The target is a HicB family antitoxin from a Bacillota toxin-antitoxin system, with the sequence: MKKDFNYYMSLNYPVEISVIPEDEGGGYLASIPLLPGCMTDGETVEEAYTNLQDAKREWIIDMLDRGLPINEPNMKPHFSGRFVVRVPKTLHRLLAEESEREGISLNQFVNNSLAFVVGQKLAH

The starting binder is a nanobody, numbered sequentially along its chain: QLQLVESGGGLVQAGGSMRLSCAASRNIRFLTMGWHRQAPGKQRELVAKIEPRRTSYADSVKGRFTISRDNTKNTVYLQMNSLKVEDTAVYYCAAYEFVVEEEYWGQGTQVTVSS

Co-folded model of the target and the binder:
């Protein structure tokens, strides 16, 4: 089944709306967390929500044109094996130094370390 | 996959003004955009960042520099006022794309502030 623009526009994505502090311009921020970076604003909740629908349309068109995956609101968690972790600069340096000392890639060292920690938890 | 091209740099006298532009090769609406600079012998530092409703600035440029964007032209600007000799650096445009979790960098433009 082909999932096209109309398919994604028909899905019920959860929306988040939050207040923007007055010292940052005021108004409301609206976003769709499942569509990374899909956000906009408005002076009222209604305006922010309306602007978000326009942002959603453009976001989905951009992903489809680029052949990038689009999350769906009812999908079960899936595990691609890829994720991003942001670490302090000092920890990043230590990980790089230790992986070099052991003669393996940074990616392999981190993978081994995570597998060890998880393995300890599962054994207990 | 995203190309960023800076322009507008050059020589300016202290106390003067200059506007840098960063043209992107595609839609910037959903990107975090920013300006960094690197002075000779120093590390690259963040100067200004723009998100949907937020801008942030390094303390050294607050009140003097303004970042803005024009989504219809896929362009980000850095308006630099009250320039000081210590503002002399190569200025780089940067972008972060949330959906692919990647950073993109321009080639840089030289800004030289003479006393």
């Amino acid at each position: 089944m082909k999932k096209d623009f109309n398919y994604y526009m028909s899905l019920n994505y959860p929306v988040e709306i939050s207040v923007i502090p007055e010292d940052e311009g005021g108004g409301y921020l609206a976003s769709i967390p499942l569509l990374p970076g899909c956000m906009t604003d408005g002076e009222t909740v209604e305006e922010a929500y309306t602007n978000l629908q326009d942002a959603k349309r453009e976001w989905i068109i951009d992903m489809l044109d680029r052949g990038l995956p689009i999350n769906e609101p009812n999908m079960k968690p899936h595990f691609s094996g890829r994720f991003v972790v942001r670490v302090p600069k000092t920890l990043h340096r230590l990980l790089a130094e230790e992986s070099e000392r052991e003669g393996i890639s940074l990616n392999q060292f981190v993978n081994n370390s995570l597998a060890f920690v998880v393995g300890q938890k599962l054994a207990h | 996959q995203l190309q960023l091209v800076e322009s507008g740099g050059g020589l300016v006298q202290a106390g003067g003004s200059m506007r840098l532009s960063c043209a992107a090769s595609r839609n910037i609406r959903f990107l975090t955009m920013g300006w960094h600079r690197q002075a000779p012998g120093k590390q690259r530092e963040l100067v200004a960042k723009i998100e949907p409703r937020r801008t942030s600035y390094a303390d050294s440029v607050k009140g003097r520099f303004t970042i803005s964007r024009d989504n219809t032209k896929n362009t980000v600007y850095l308006q630099m006022n009250s320039l000081k000799v210590e503002d002399t650096a190569v200025y780089y445009c940067a972008a972060y794309e949330f959906v692919v979790e990647e950073e993109y960098w321009g080639q840089g433009t030289q800004v030289t502030v003479s006393s």

All the structures and binding effects described here are inferred by computation, not measured.

We begin by mutating the binder's phenylalanine 30 to leucine. This CDR1 ring lies against the target's Gly37 and Cys38 in a loop, and Ala55, Glu58 and Trp59 in a helix. Predicted engagement with the target fades sharply. The variant cannot be placed reliably, and my reading is that leucine, though hydrophobic, lacks the broad, flat surface needed to span loop and helix. The starting design remains the parent, the best so far on which each round builds.

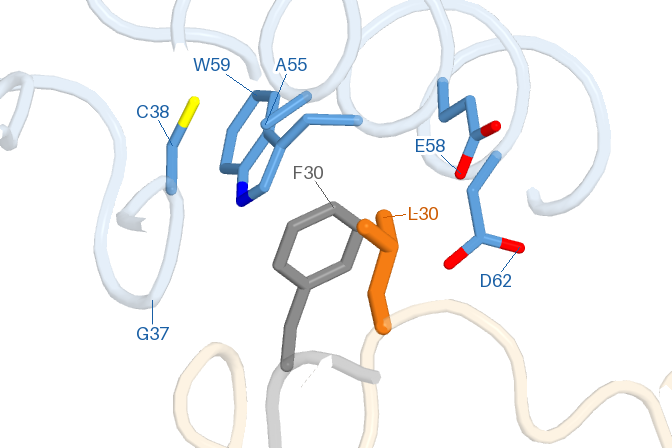
Phenylalanine 30 to leucine, with the old side chain gray, the new one orange, and target residues including Gly37, Cys38, Ala55, Glu58 and Trp59 blue. Dashes in these pictures mark polar contacts in a single prediction; some don't hold up in repeat predictions, and the text doesn't count them.

Round two changes arginine 26 to threonine, removing a CDR1 positive charge that sits near the target's own Arg66. In the modelled complex, the variant binds about as favorably as the parent. Thr26 hydrogen-bonds to Arg66 and rests against it. In CDR3, Val99 picks up target Pro69, Val100 loses target Leu68, and Glu97 no longer crowds the similarly charged target Asp62. The gains and losses may simply cancel, and Arg26 stays.

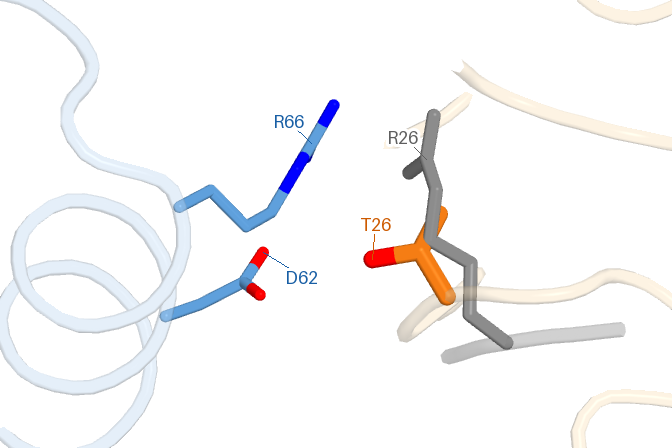
Arginine 26 to threonine, beside the target's Asp62 and Arg66.

Next comes valine 99 to lysine, in CDR3, where the valine leans on the target's helical Trp59 and Met63. This seems to hurt predicted binding. No dependable arrangement of the complex emerges, probably because a long, charged side chain is costly to bury against an indole and a thioether. The parent keeps its valine.

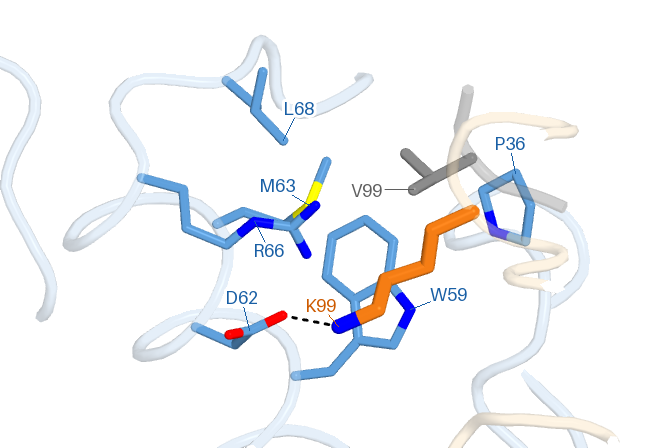
Valine 99 to lysine, among the target's Pro36, Trp59, Met63 and Leu68.

Round four takes the neighboring valine 100 to phenylalanine. The valine contacts Leu68 in a target loop. By prediction, the variant should bind less tightly than the parent. Its placement is too uncertain to read contacts from, though I suspect the ring is too bulky for this spot. The mutation is dropped.

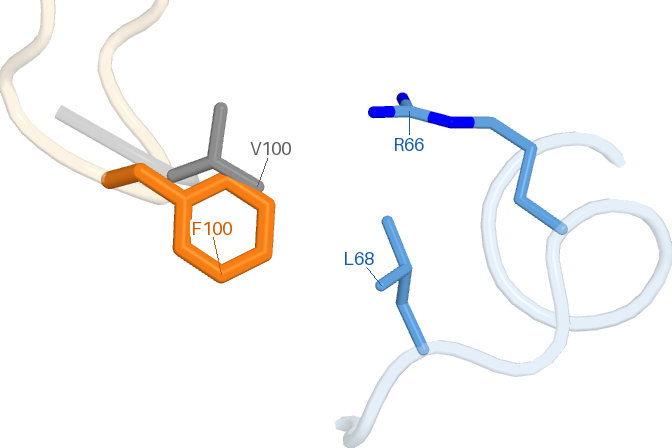
Valine 100 to phenylalanine, near the target's Arg66 and Leu68.

Still in CDR3, we try glutamate 97 to serine. Glu97 forms a salt bridge with the target's Arg66 while lying close to its acidic Asp62. The computed effect is a large reduction in affinity, and the variant has no well-defined binding position. Serine is short and neutral, so the salt bridge it cannot make is probably worth more than any repulsion it relieves. Glu97 is retained.

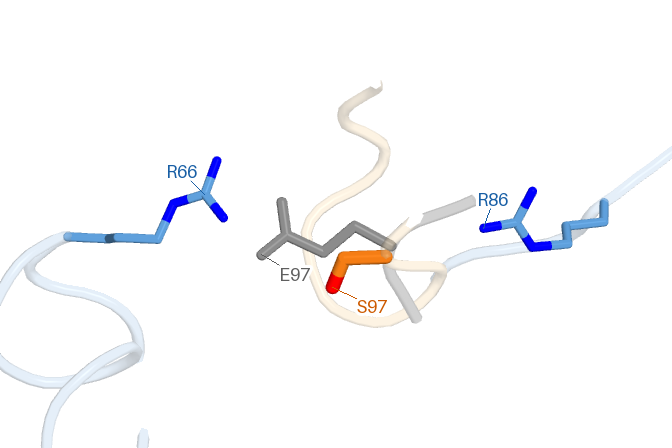
Glutamate 97 to serine, with the target's Arg66 and Arg86.

Round six moves to CDR2 with serine 56 to asparagine. The serine has no lasting contact with the target. Modelled engagement intensifies. Asn56 hydrogen-bonds to Glu24 in a target loop, and the binder's Glu97 is no longer close to target Asp62. The longer amide plausibly reaches a carboxylate that the hydroxyl could not, and this variant becomes the parent.

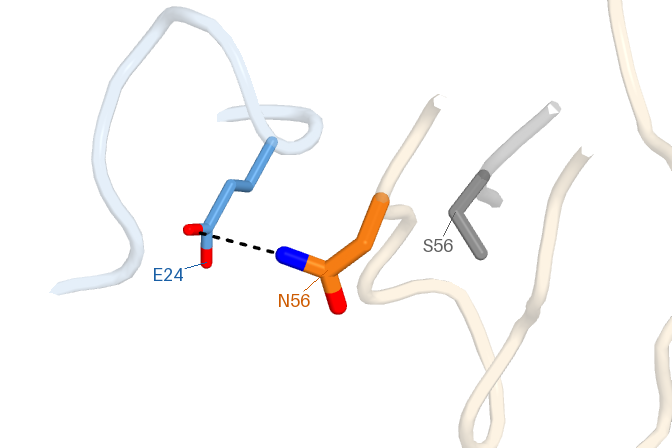
Serine 56 to asparagine, beside the target's Glu24.

Round seven changes glutamate 103 to aspartate, at a CDR3 position with no consistent target partner. In the computed complex, the variant binds far less favorably than the parent. It cannot be docked convincingly, and the contacts do not explain why. The charge is unchanged, so the shorter side chain might disturb the shape of CDR3, but that is a guess. We keep Glu103.

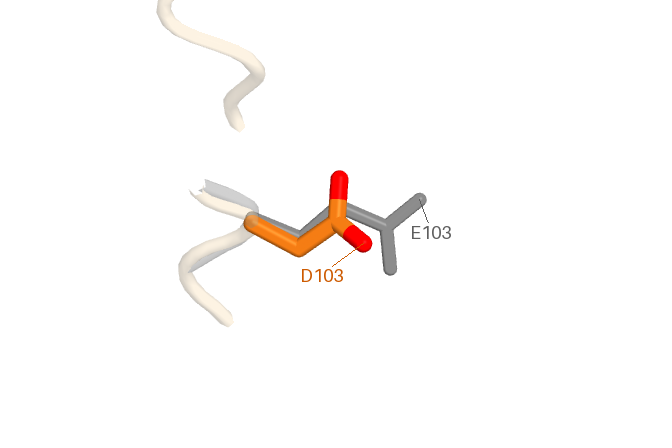
Glutamate 103 to aspartate, laid onto the parent's pose, with no target residue near enough to draw.

Round eight mutates valine 99 to alanine. In the current parent, that valine touches the target's Met63. The change seems not to matter for predicted binding. Ala99 still reaches Met63, while the binder's Glu97 comes near target Asp62 again. A small nonpolar group apparently suffices where lysine was unwelcome, but with nothing gained, Val99 stays.

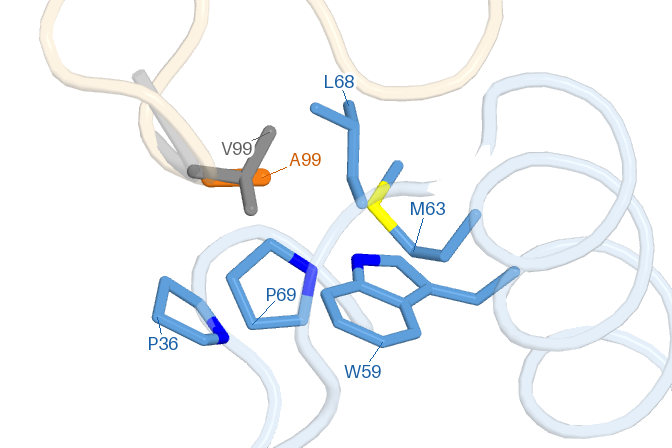
Valine 99 to alanine, among the target's Trp59, Met63, Leu68 and Pro69.

Back in CDR2, we take arginine 53 to threonine. Arg53 lies against Asp41 on a target strand, holding it through a salt bridge and a backbone hydrogen bond. The variant is expected to bind about as well as the parent. Thr53 settles instead against the target's Leu29, Met39 and Thr40, so packing on the strands seems to make up for the lost charge pair. The parent is unchanged.

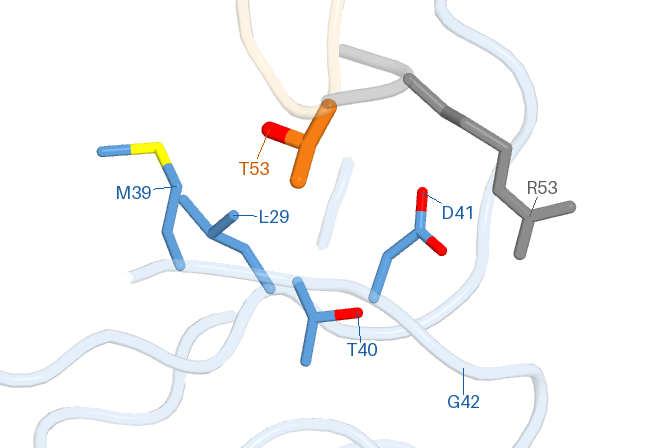
Arginine 53 to threonine, with the target's Leu29, Met39, Thr40 and Asp41.

Round ten changes arginine 26 to aspartate, reversing the charge that lies near the target's Arg66. The mutation is predicted to reduce affinity. Asp26 forms no salt bridge or other stable contact, and although the binder's Val99 gains target Leu68, its Asn27 loses a hydrogen bond to target Glu58. Aspartate may unsettle this stretch of CDR1 without supplying the contact that threonine did. Arg26 remains.

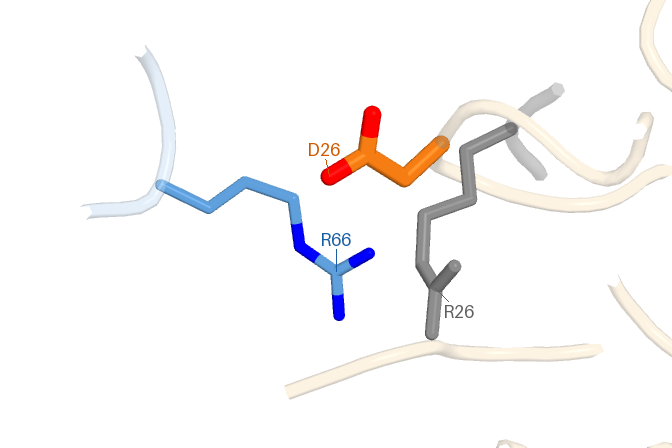
Arginine 26 to aspartate, near the target's Arg66.

Round eleven combines threonine 55 to histidine, glutamate 97 to glutamine and phenylalanine 98 to arginine. Thr55 shares a backbone hydrogen bond with the target's Glu24, Glu97 pairs with its Arg66, and Phe98 covers its Pro36 and Gly37. Predicted engagement falls steeply, leaving no trustworthy model of the complex. Neutralizing Glu97 is a suspect, given the serine result, and so is putting a charge in place of the ring, but the effects cannot be separated. None of the mutations is kept.

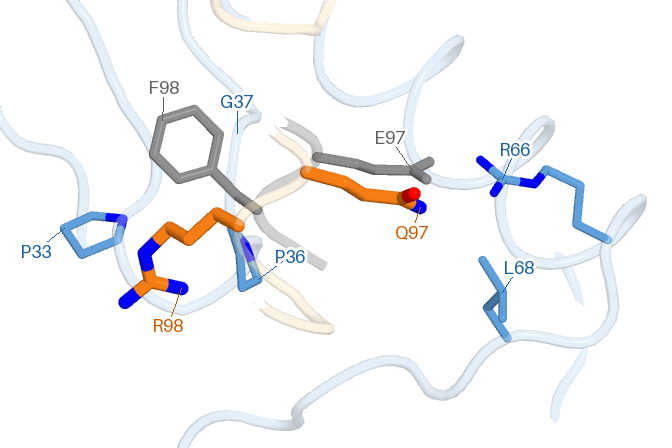
Phenylalanine 98 to arginine and glutamate 97 to glutamine, laid onto the parent's pose near the target's Pro36, Gly37 and Arg66.

Round twelve combines glutamate 51 to isoleucine, arginine 54 to histidine and valine 100 to threonine. Glu51 only grazes the target's Met39, Arg54 lies along its Glu24 in a salt bridge, and Val100 contacts its Leu68. In the modelled complex, the variant binds more favorably than the parent.

Ile51 now packs against Met39, as does the binder's Phe98. His54 rests on target Ile20 and Glu24 and hydrogen-bonds to the latter, while Thr100 just brushes target Arg66 and Leu68. Better nonpolar coverage of Met39 and Ile20 is a reasonable explanation, though no single mutation can take the credit. All three pass into the new parent.

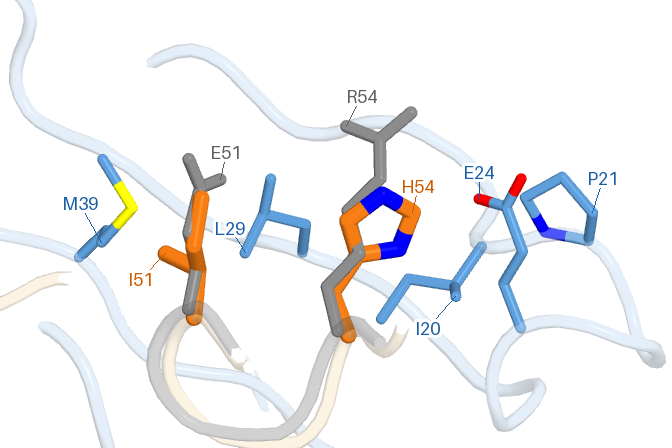
Arginine 54 to histidine and glutamate 51 to isoleucine, with the target's Ile20, Glu24, Leu29 and Met39.

Next is valine 99 to leucine, with the valine still resting on the target's Met63. In the prediction, this seems to hurt binding. Leu99 reaches the target's Pro36, Trp59 and Leu68 as well as Met63, but over in CDR2, Arg53 loses a salt bridge that the parent makes with target Glu43. The extra bulk may shift the whole binder, which would fit with alanine being tolerated here. We stay with valine.

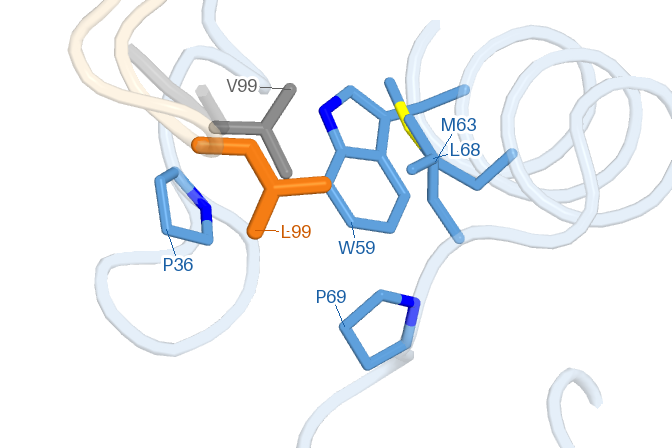
Valine 99 to leucine, among the target's Pro36, Trp59, Met63 and Leu68.

Round fourteen mutates arginine 26 to glycine, deleting the side chain next to the target's Arg66. The variant is expected to bind less tightly than the parent. Gly26 makes no persistent contact, though the binder's Val99 gains target Leu68. Taken with threonine and aspartate, this suggests that removing the repulsion is not enough, and glycine may also make CDR1 too flexible. The parent stands.

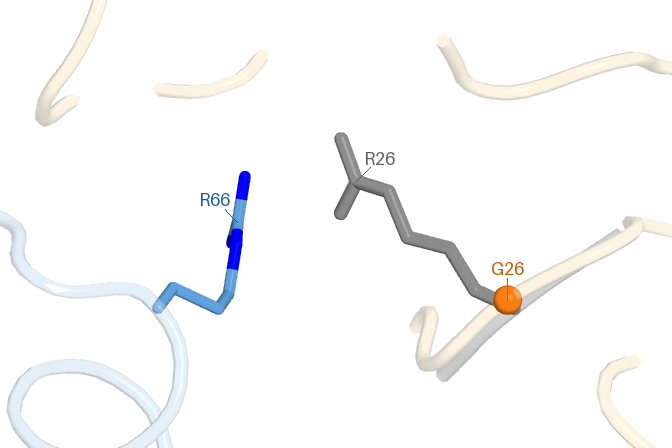
Arginine 26 to glycine, near the target's Arg66.

Round fifteen brings together arginine 26 to lysine, arginine 29 to tyrosine and valine 99 to isoleucine. Arg26 neighbors the target's Arg66 and Val99 touches its Met63, while Arg29 lies over Ala55 and Glu58 on the target helix, forming salt bridges with Asp54 and Glu58. Computed affinity is greatly reduced, and the binder's position becomes uncertain. Tyrosine cannot replace those salt bridges, which makes it my first suspect, but either companion could contribute. The set is discarded.

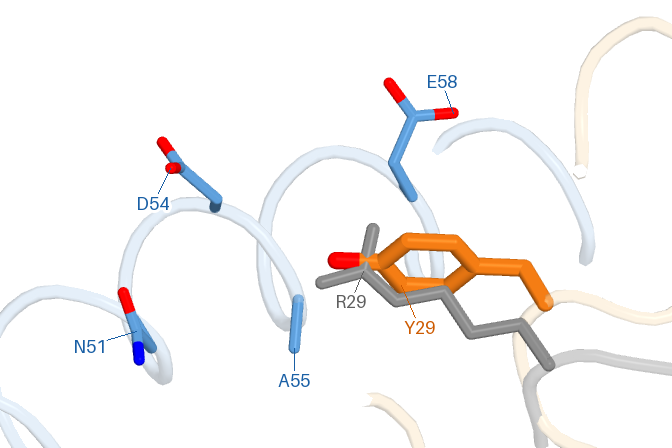
Arginine 29 to tyrosine, with the target's Asn51, Asp54, Ala55 and Glu58.

Round sixteen changes proline 52 to alanine in CDR2, where the proline sits on the target's Met39 and Thr40. Predicted engagement strengthens. Ala52 lies further along that strand, against Thr40 and Asp41, and the binder's Arg53 gains contact with target Ile20. Freeing the backbone from the proline ring probably lets CDR2 fit the strand more closely. Ala52 is carried forward.

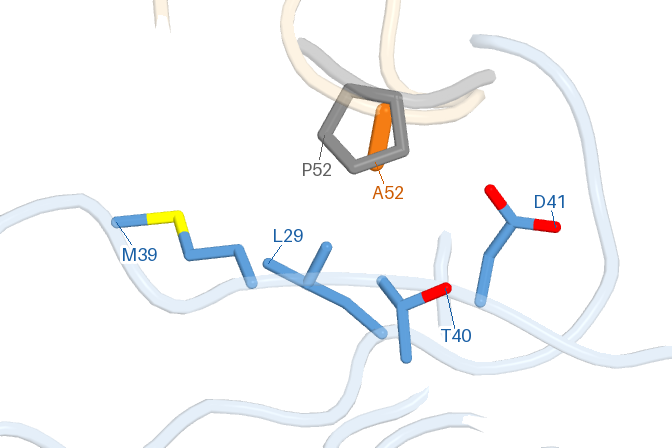
Proline 52 to alanine, with the target's Leu29, Met39, Thr40 and Asp41.

Round seventeen takes threonine 100 to phenylalanine. The threonine makes only glancing contact with the target's Arg66 and Leu68. In the modelled complex, the variant binds far less favorably than the parent. Phe100 does pack against Leu68, so the contacts alone do not account for the loss. As in round four, CDR3 may struggle to accommodate a large ring here. Thr100 stays.

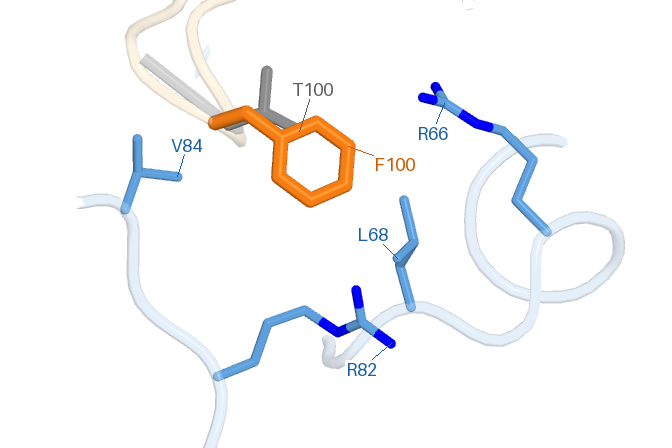
Threonine 100 to phenylalanine, with the parent laid onto the variant's pose near the target's Arg66, Leu68, Arg82 and Val84.

The best design overall comes from round sixteen and carries Ile51, Ala52, His54, Asn56 and Thr100. It is predicted to bind far better than the starting nanobody, with moderate confidence in the modelled interface.

Its sequence is: QLQLVESGGGLVQAGGSMRLSCAASRNIRFLTMGWHRQAPGKQRELVAKIIARHTNYADSVKGRFTISRDNTKNTVYLQMNSLKVEDTAVYYCAAYEFVTEEEYWGQGTQVTVSS

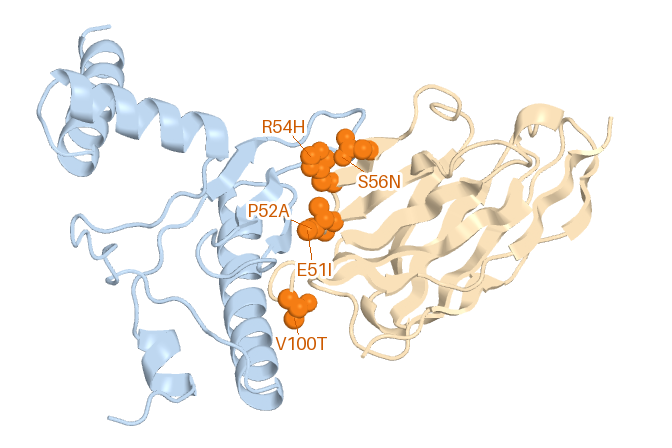
The whole final complex, with the target pale blue, the binder pale orange, and side chains that differ from the start as orange spheres.

For this target, the predictions favor an aromatic ring at binder position 30, between the target's Gly37 loop and Trp59 helix, and an acid at position 97 to meet its Arg66. They also support keeping Arg29 opposite target Asp54 and Glu58, and Phe98 over target Pro36, Gly37 and Met39, although those two were changed only in combinations. In CDR2 they favor a small alanine at 52 and a hydrogen-bond donor at 56 that reaches target Glu24. Nonpolar Ile51 on target Met39 and His54 on target Ile20 and Glu24 are favored as a set with Thr100. Position 53 can work through either arginine's charge or threonine's packing.

The predictions prefer compact side chains at binder positions 99 and 100, nonpolar at 99, and argue against lysine or leucine at 99 and phenylalanine at 100. They also disfavor aspartate or glycine at 26, despite the apparent charge clash of the arginine there, and shortening Glu103, even though it has no steady hold on the target.